The starting design is a 76-residue minibinder that lays its second and third helices against a largely helical face of its target, a bacterial mobilisation domain-containing protein from Oscillatoriophycideae. The structures and binding effects described here are all computed, and none has been measured.

Target sequence: MPNPENKDKVVSLRFRESELKNLDEQASSVNLSRSAYITRKLQGLPVLPARVPPVNWEAYRELGGISAQLSALGNNINQIAKVLNTAKQQGQPLPPSLPSPDSLIEAISLIEQLQPTIKQIRLELSGVNSVTCE

Starting design: DFEKKLKRLFDRFVAALKNAKSREEIREVFKKYFKKYLRAFASYAKKTGSSDRREDSQILKKFIQKMFIAFLAALN

Folding the sequences together gives this model.
């Protein structure tokens, strides 16, 4: 009977301190060891949190993508607000159809406030957020 | 179907925005309906195939963009 291949080879890698911290944070966020995380990424396998039931995995992943896209949207809005503020300070008239810089700042703040909601639902999909504690 | 669900939620969201009396109420309405959108997506994602889940994710993103446009309009 063939045995599964053992993990008995050691490879030494060098990382910048910030790179290693980021790697360990990513592995920890999905409850994997550093080695298991790297191995899965190299094999092209999806990195699943150990606690996420398979039925919830796709929703969990897509909500993470939405969180990343909201962050990118916030950065884009911030760049637009900076351009509009510069034009205003230079005395250039702003088209009346554009949102005010203050409204854009409100949108950025709202995006930041949505991230906990996304995190909450992702935790519910993973089974971490238990209502039975009350 | 998922898109029809989000369209109904969006119509209710717009109606709730029109009834909001302060910037704080506008923000709370947005957060309430955003949560409803995410929960609807999570429910439908359990029931659909993987290709349908990607399409549903794109539909969700489009409606989130529509929510932000309505939010900015309500602030003005």

The binder's Phe30, Phe34, Leu38 and Phe68 meet a hydrophobic strip that includes the target's Leu70, Leu110, Leu114, Ile118 and Ile121. At the margins, the binder's Arg27 and Arg39 form salt bridges with the target's Glu106 and Glu124. Each candidate carries substitutions in the binder and is compared with the working design, the best one so far.

The first candidate has histidine in place of Arg23, arginine in place of Phe34 and tyrosine in place of Ala42, all in the second helix. Phe34 rests against the target's Leu70, Leu114 and Ile118, while the other two only graze the target. The predicted effect is strongly negative, and no reliable bound arrangement emerges. Burying a charge among hydrophobic side chains is a plausible cause, though the three substitutions cannot be separated.

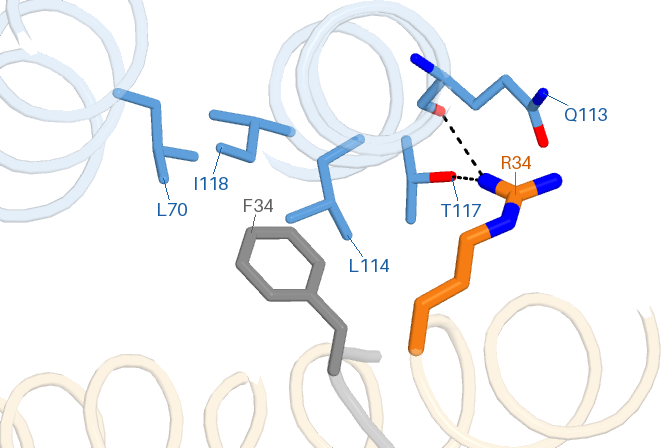
Arginine (orange) in place of the binder's Phe34 (gray), with the target's Leu70, Leu114 and Ile118 among the residues in blue. Throughout, dashed lines are the polar contacts of just the one model drawn; the description keeps to bonds found in a majority of the models.

The next candidate puts arginine in place of Leu38, which lies against the target's Thr117, Ile118 and Ile121, and aspartate in place of Ser57, a third-helix residue hydrogen-bonded to the target's Glu62. The predicted effect is strongly negative, with the binder's position left uncertain. Either could be responsible: arginine brings charge to a nonpolar patch, and aspartate would face another acid.

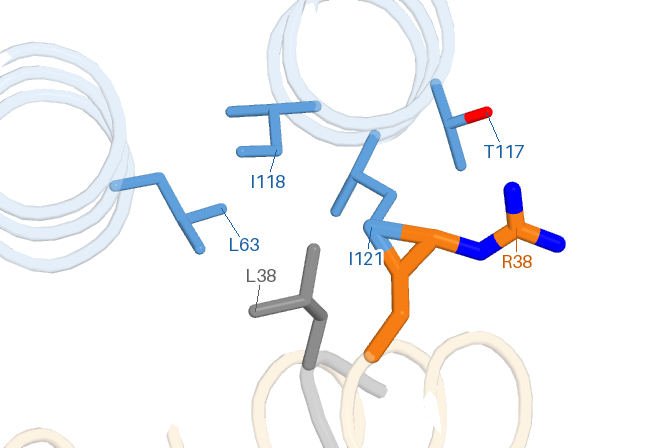
Arginine in place of the binder's Leu38, near the target's Thr117, Ile118 and Ile121.

Lysine in place of Leu38, at the same patch, is then paired with glycine in place of Ala42, which just reaches the target's Leu125. This pair has a large negative predicted effect and yields no dependable model of the complex. Lysine may be costly to bury, and glycine tends to destabilise a helix.

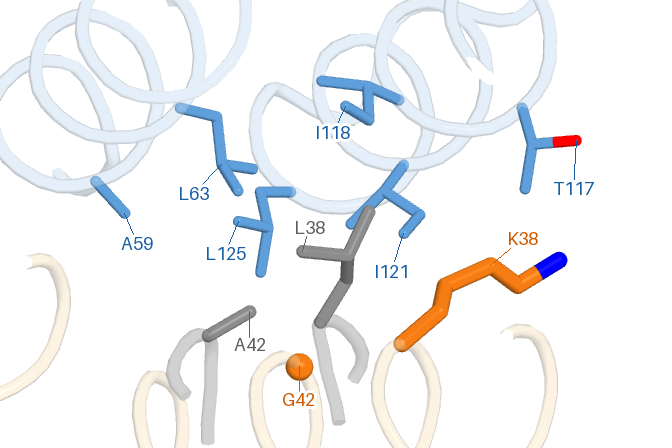
Lysine and glycine in place of the binder's Leu38 and Ala42, near the target's Ile118, Ile121 and Leu125.

At the binder's C-terminus, glutamine in place of Asn76 lengthens a side chain that hydrogen-bonds to the target's Ser103. The predicted effect is neutral, and the working design stays. Glutamine gives up that bond and brushes the target's loop at Pro96, Leu98 and Pro99, while the binder's Phe68 loses the target's Leu114. The terminal bond appears to matter little.

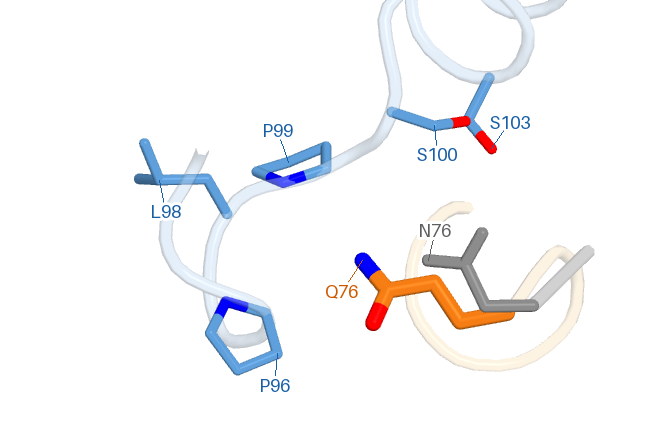
Glutamine in place of the binder's Asn76, beside the target's Pro96, Leu98, Pro99 and Ser103.

Another candidate carries only valine in place of Phe34, the ring that spans the target's Leu70, Leu114 and Ile118. Its predicted effect is strongly negative. Valine reaches Leu114 alone, and the binder's Phe68 also loses Leu70. Since this substitution is isolated, it suggests that hydrophobicity is not enough here and that the side chain must also fill the space.

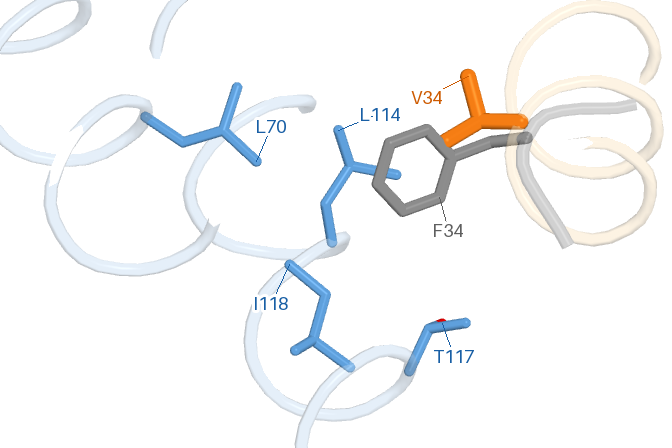
Valine in place of the binder's Phe34, with the target's Leu70, Leu114 and Ile118.

Isoleucine in place of Phe34, in that same pocket, comes with tyrosine in place of Lys46, which touches the target's Val55. Together they have a negative predicted effect. Isoleucine keeps only the target's Leu114, which the binder's Phe30 and Phe68 both lose, and tyrosine makes only glancing contact with the target's Val55 and Asn56. An underfilled pocket is a likely contributor.

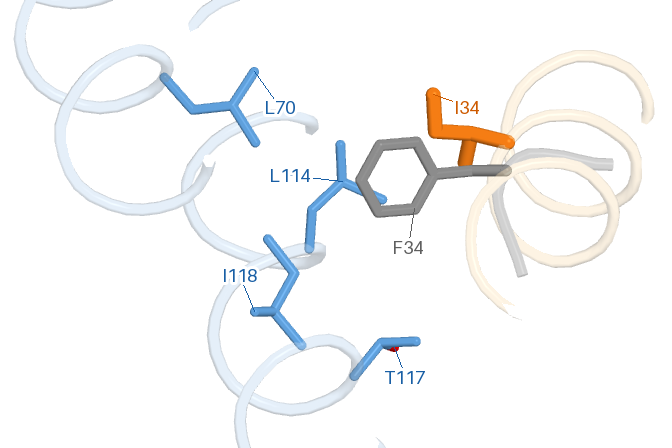
Isoleucine in place of the binder's Phe34, facing the target's Leu70, Leu114 and Ile118.

The following candidate has methionine in place of Phe34, leucine in place of Phe41 and phenylalanine in place of Leu75. Besides the pocket residue, this alters Phe41's contact with the target's Ala59, Glu62 and Leu63, and Leu75's with the target's Ser103 and Glu106. The predicted effect is negative. Methionine holds only the target's Leu114, leucine shifts to the target's Ile66, and position 75 keeps its partners. The loss of two well-seated rings may outweigh the scattered contacts gained elsewhere.

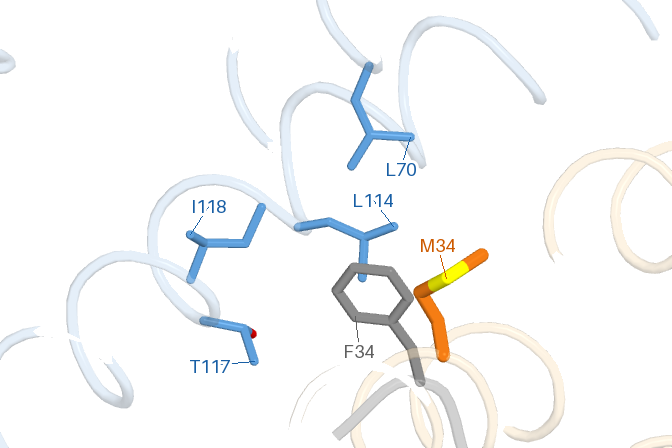
Methionine in place of the binder's Phe34, among the target's Leu70, Leu114 and Ile118.

Tyrosine in place of Arg27, the salt-bridge partner of the target's Glu106, is combined with isoleucine in place of Phe34 and methionine in place of Phe41, whose rings lie on the target's Leu114 and Leu63, respectively. The predicted effect is strongly negative, and the binder cannot be placed with confidence. Removing a charge pair and two aromatic contacts at once probably leaves too little to anchor it.

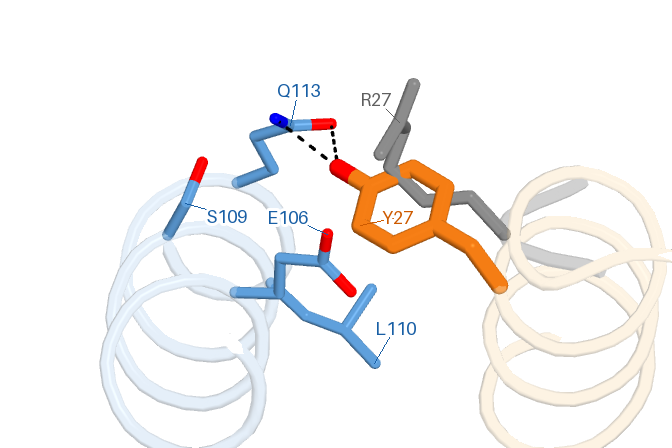
Tyrosine in place of the binder's Arg27, near the target's Glu106 and Leu110.

Valine in place of Phe30 shrinks a second-helix residue that covers the target's Leu110 and Leu114. The predicted effect is positive, and this candidate becomes the working design. Valine keeps only Leu110, but the binder's Lys31 now reaches Leu114 and its Phe34 adds the target's Thr117. The smaller side chain may let its neighbours settle closer to the target.

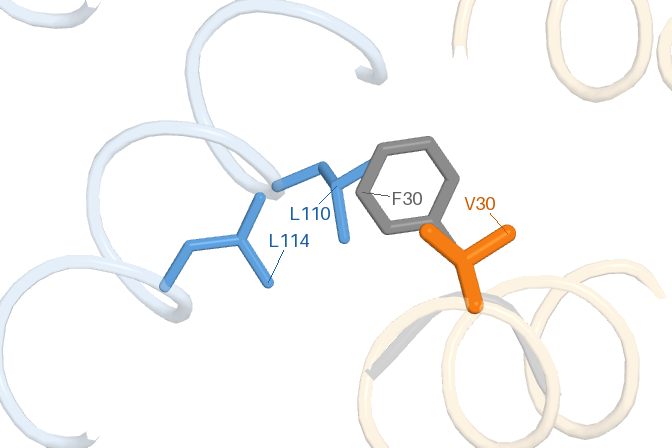
Valine in place of the binder's Phe30, beside the target's Leu110 and Leu114.

In the third helix, threonine in place of Arg53, which leans on the target's Glu58, accompanies glutamine in place of Lys62, which has no lasting target contact. The pair has a positive predicted effect, and both are carried forward. Threonine touches the target's Glu58 and Ala59, the binder's Phe68 gains the target's Leu73, and glutamine stays clear of the interface. A compact residue may fit better at position 53, but neither substitution can be credited alone.

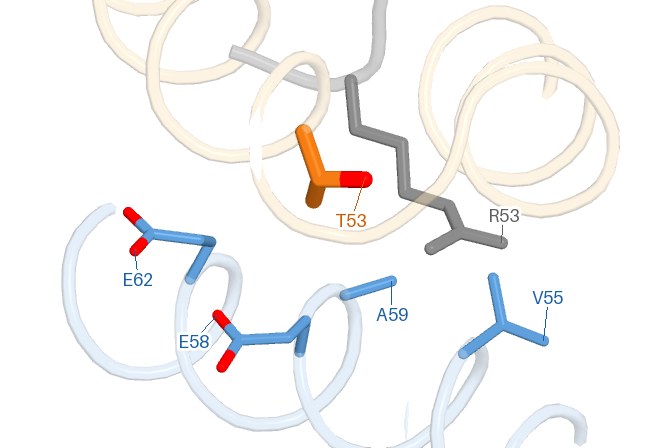
Threonine in place of the binder's Arg53, near the target's Glu58 and Ala59.

The next candidate has histidine in place of Phe34, now touching the target's Leu70, Leu114, Thr117 and Ile118, and leucine in place of Ala45, which skims the target's Val55 and Ala59. A large negative effect is predicted. Histidine retains only Leu114 and Ile118, while leucine meets Ala59 and the binder's Thr53 loses it. A smaller, polar ring probably suits the pocket poorly, although crowding by leucine could contribute.

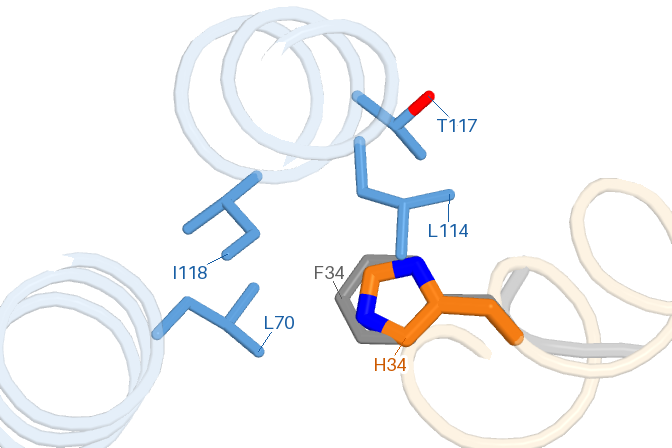
Histidine in place of the binder's Phe34, with the target's Leu70, Leu114, Thr117 and Ile118.

Arginine in place of Lys61 alters a third-helix residue that lies along the target's Ile66 and Gln69 and shares a backbone hydrogen bond with the latter. The predicted effect is neutral, so lysine stays. Arginine leaves Gln69, contacts the target's Gly65 and Ile66, and forms a salt bridge with the target's Glu62. The gain and the loss seem to cancel.

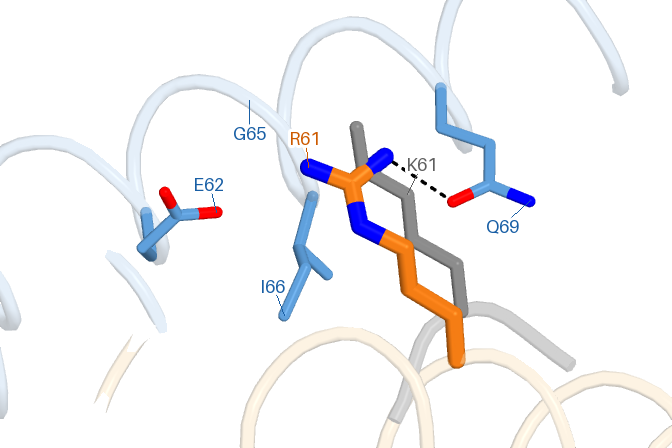
Arginine in place of the binder's Lys61, near the target's Glu62, Gly65, Ile66 and Gln69.

Tyrosine in place of Arg27, the partner of the target's Glu106, is now joined by histidine in place of Lys31, which runs across the target's Leu110, Gln113 and Leu114 and hydrogen-bonds to Gln113. Here the predicted effect is negative. Tyrosine trades the salt bridge for a hydrogen bond and packing with Glu106, while histidine keeps only Leu114 and bonds to the target's Thr117. Long, flexible basic side chains may serve this edge better than rings.

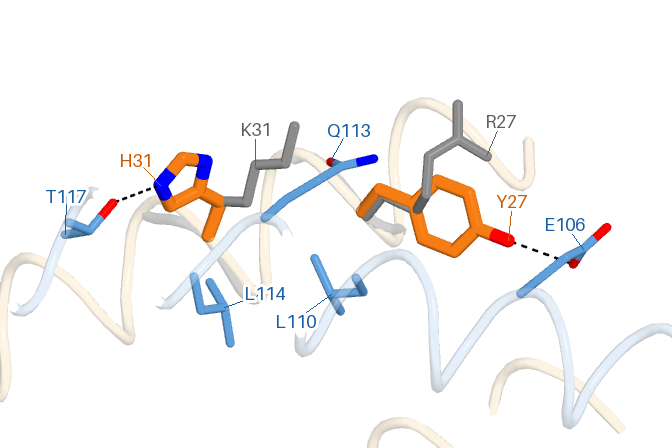
Tyrosine and histidine in place of the binder's Arg27 and Lys31, near the target's Glu106, Leu110, Gln113 and Leu114.

Valine in place of Phe34 is then tested alone in the current working design, where the ring touches the target's Leu70, Leu114, Thr117 and Ile118. The predicted effect is negative, though less severe than before. Valine again keeps only Leu114, and the binder's Lys31 and Leu38 each lose a contact. New contacts elsewhere evidently do not make up for the missing ring.

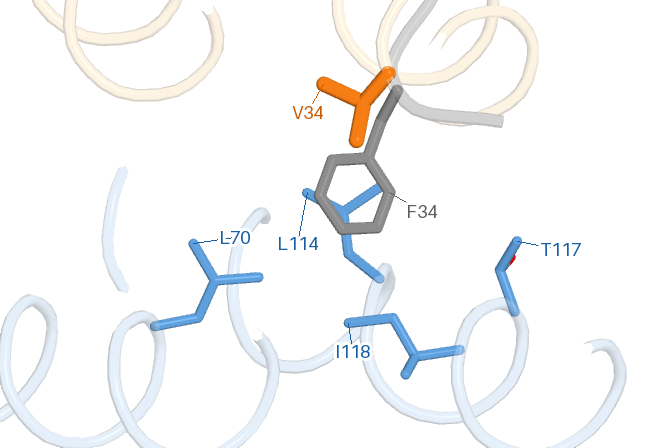
Valine in place of the binder's Phe34, opposite the target's Leu70, Leu114, Thr117 and Ile118.

Another candidate sets lysine in place of Arg23, which now bonds to the target's Ser103 and Glu106, and valine in place of Leu38, on the target's Thr117, Ile118 and Ile121. The predicted effect is neutral, and neither is kept. Lysine preserves the salt bridge to Glu106, and valine contacts the target's Leu63 and Ile121. Each retains the original chemical character, which may explain the tolerance.

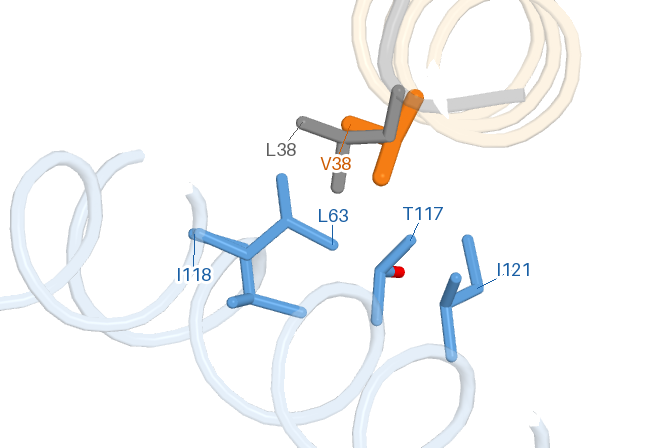
Valine in place of the binder's Leu38, with the target's Leu63, Thr117, Ile118 and Ile121.

Tyrosine in place of Lys61 is combined with isoleucine in place of Leu72 and glutamine in place of Asn76. Lys61 lies on the target's Ile66 and Gln69, Leu72 only brushes the target's Ser103, Leu104 and Ala107, and Asn76 now has no stable partner. The predicted effect is positive, and all three enter the working design. Tyrosine keeps both neighbours and hydrogen-bonds to the backbone of Gln69, isoleucine nestles against the target's Pro99, Leu104 and Ala107, and glutamine bonds to Ser103. Fuller hydrophobic packing is a plausible reason, since glutamine alone was neutral in the starting design, but the individual contributions are unresolved.

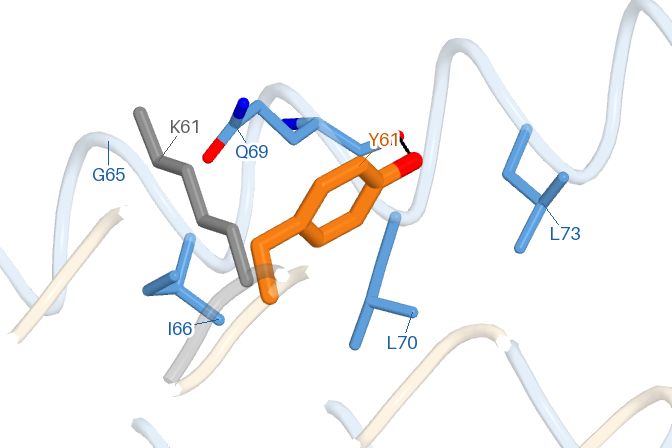
Tyrosine in place of the binder's Lys61, against the target's Ile66 and Gln69.

This candidate is the best overall, carrying Val30, Thr53, Tyr61, Gln62, Ile72 and Gln76. Its interface is modelled with confidence, and the predicted effect relative to the start is strongly positive.

Final design: DFEKKLKRLFDRFVAALKNAKSREEIREVVKKYFKKYLRAFASYAKKTGSSDTREDSQILYQFIQKMFIAFIAALQ

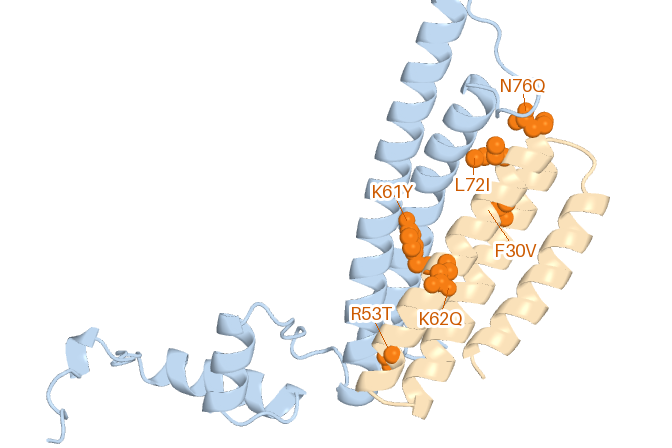
The final complex, with the target in pale blue, the binder in pale orange and the side chains that differ from the start as orange spheres.

Against this target, the predictions favor a well-fitted hydrophobic centre. The clearest preference is for phenylalanine at binder position 34, spanning the target's Leu70, Leu114 and Ile118, as every candidate that replaces it fares worse. Position 38 appears to need an aliphatic side chain, and position 30 does better with valine than with phenylalanine. The best design also keeps the binder's Phe41, Phe68 and Phe71 in the interface, though none is tested alone.

Around that centre, the predictions favor basic residues at binder positions 23 and 27 facing the target's Glu106, lysine at 31, and, as groups, threonine at 53 with glutamine at 62, and tyrosine at 61 with isoleucine at 72 and glutamine at 76. They argue against shrinking position 34 and, less directly, against charge or polar rings in the hydrophobic strip or an acid facing the target's Glu62.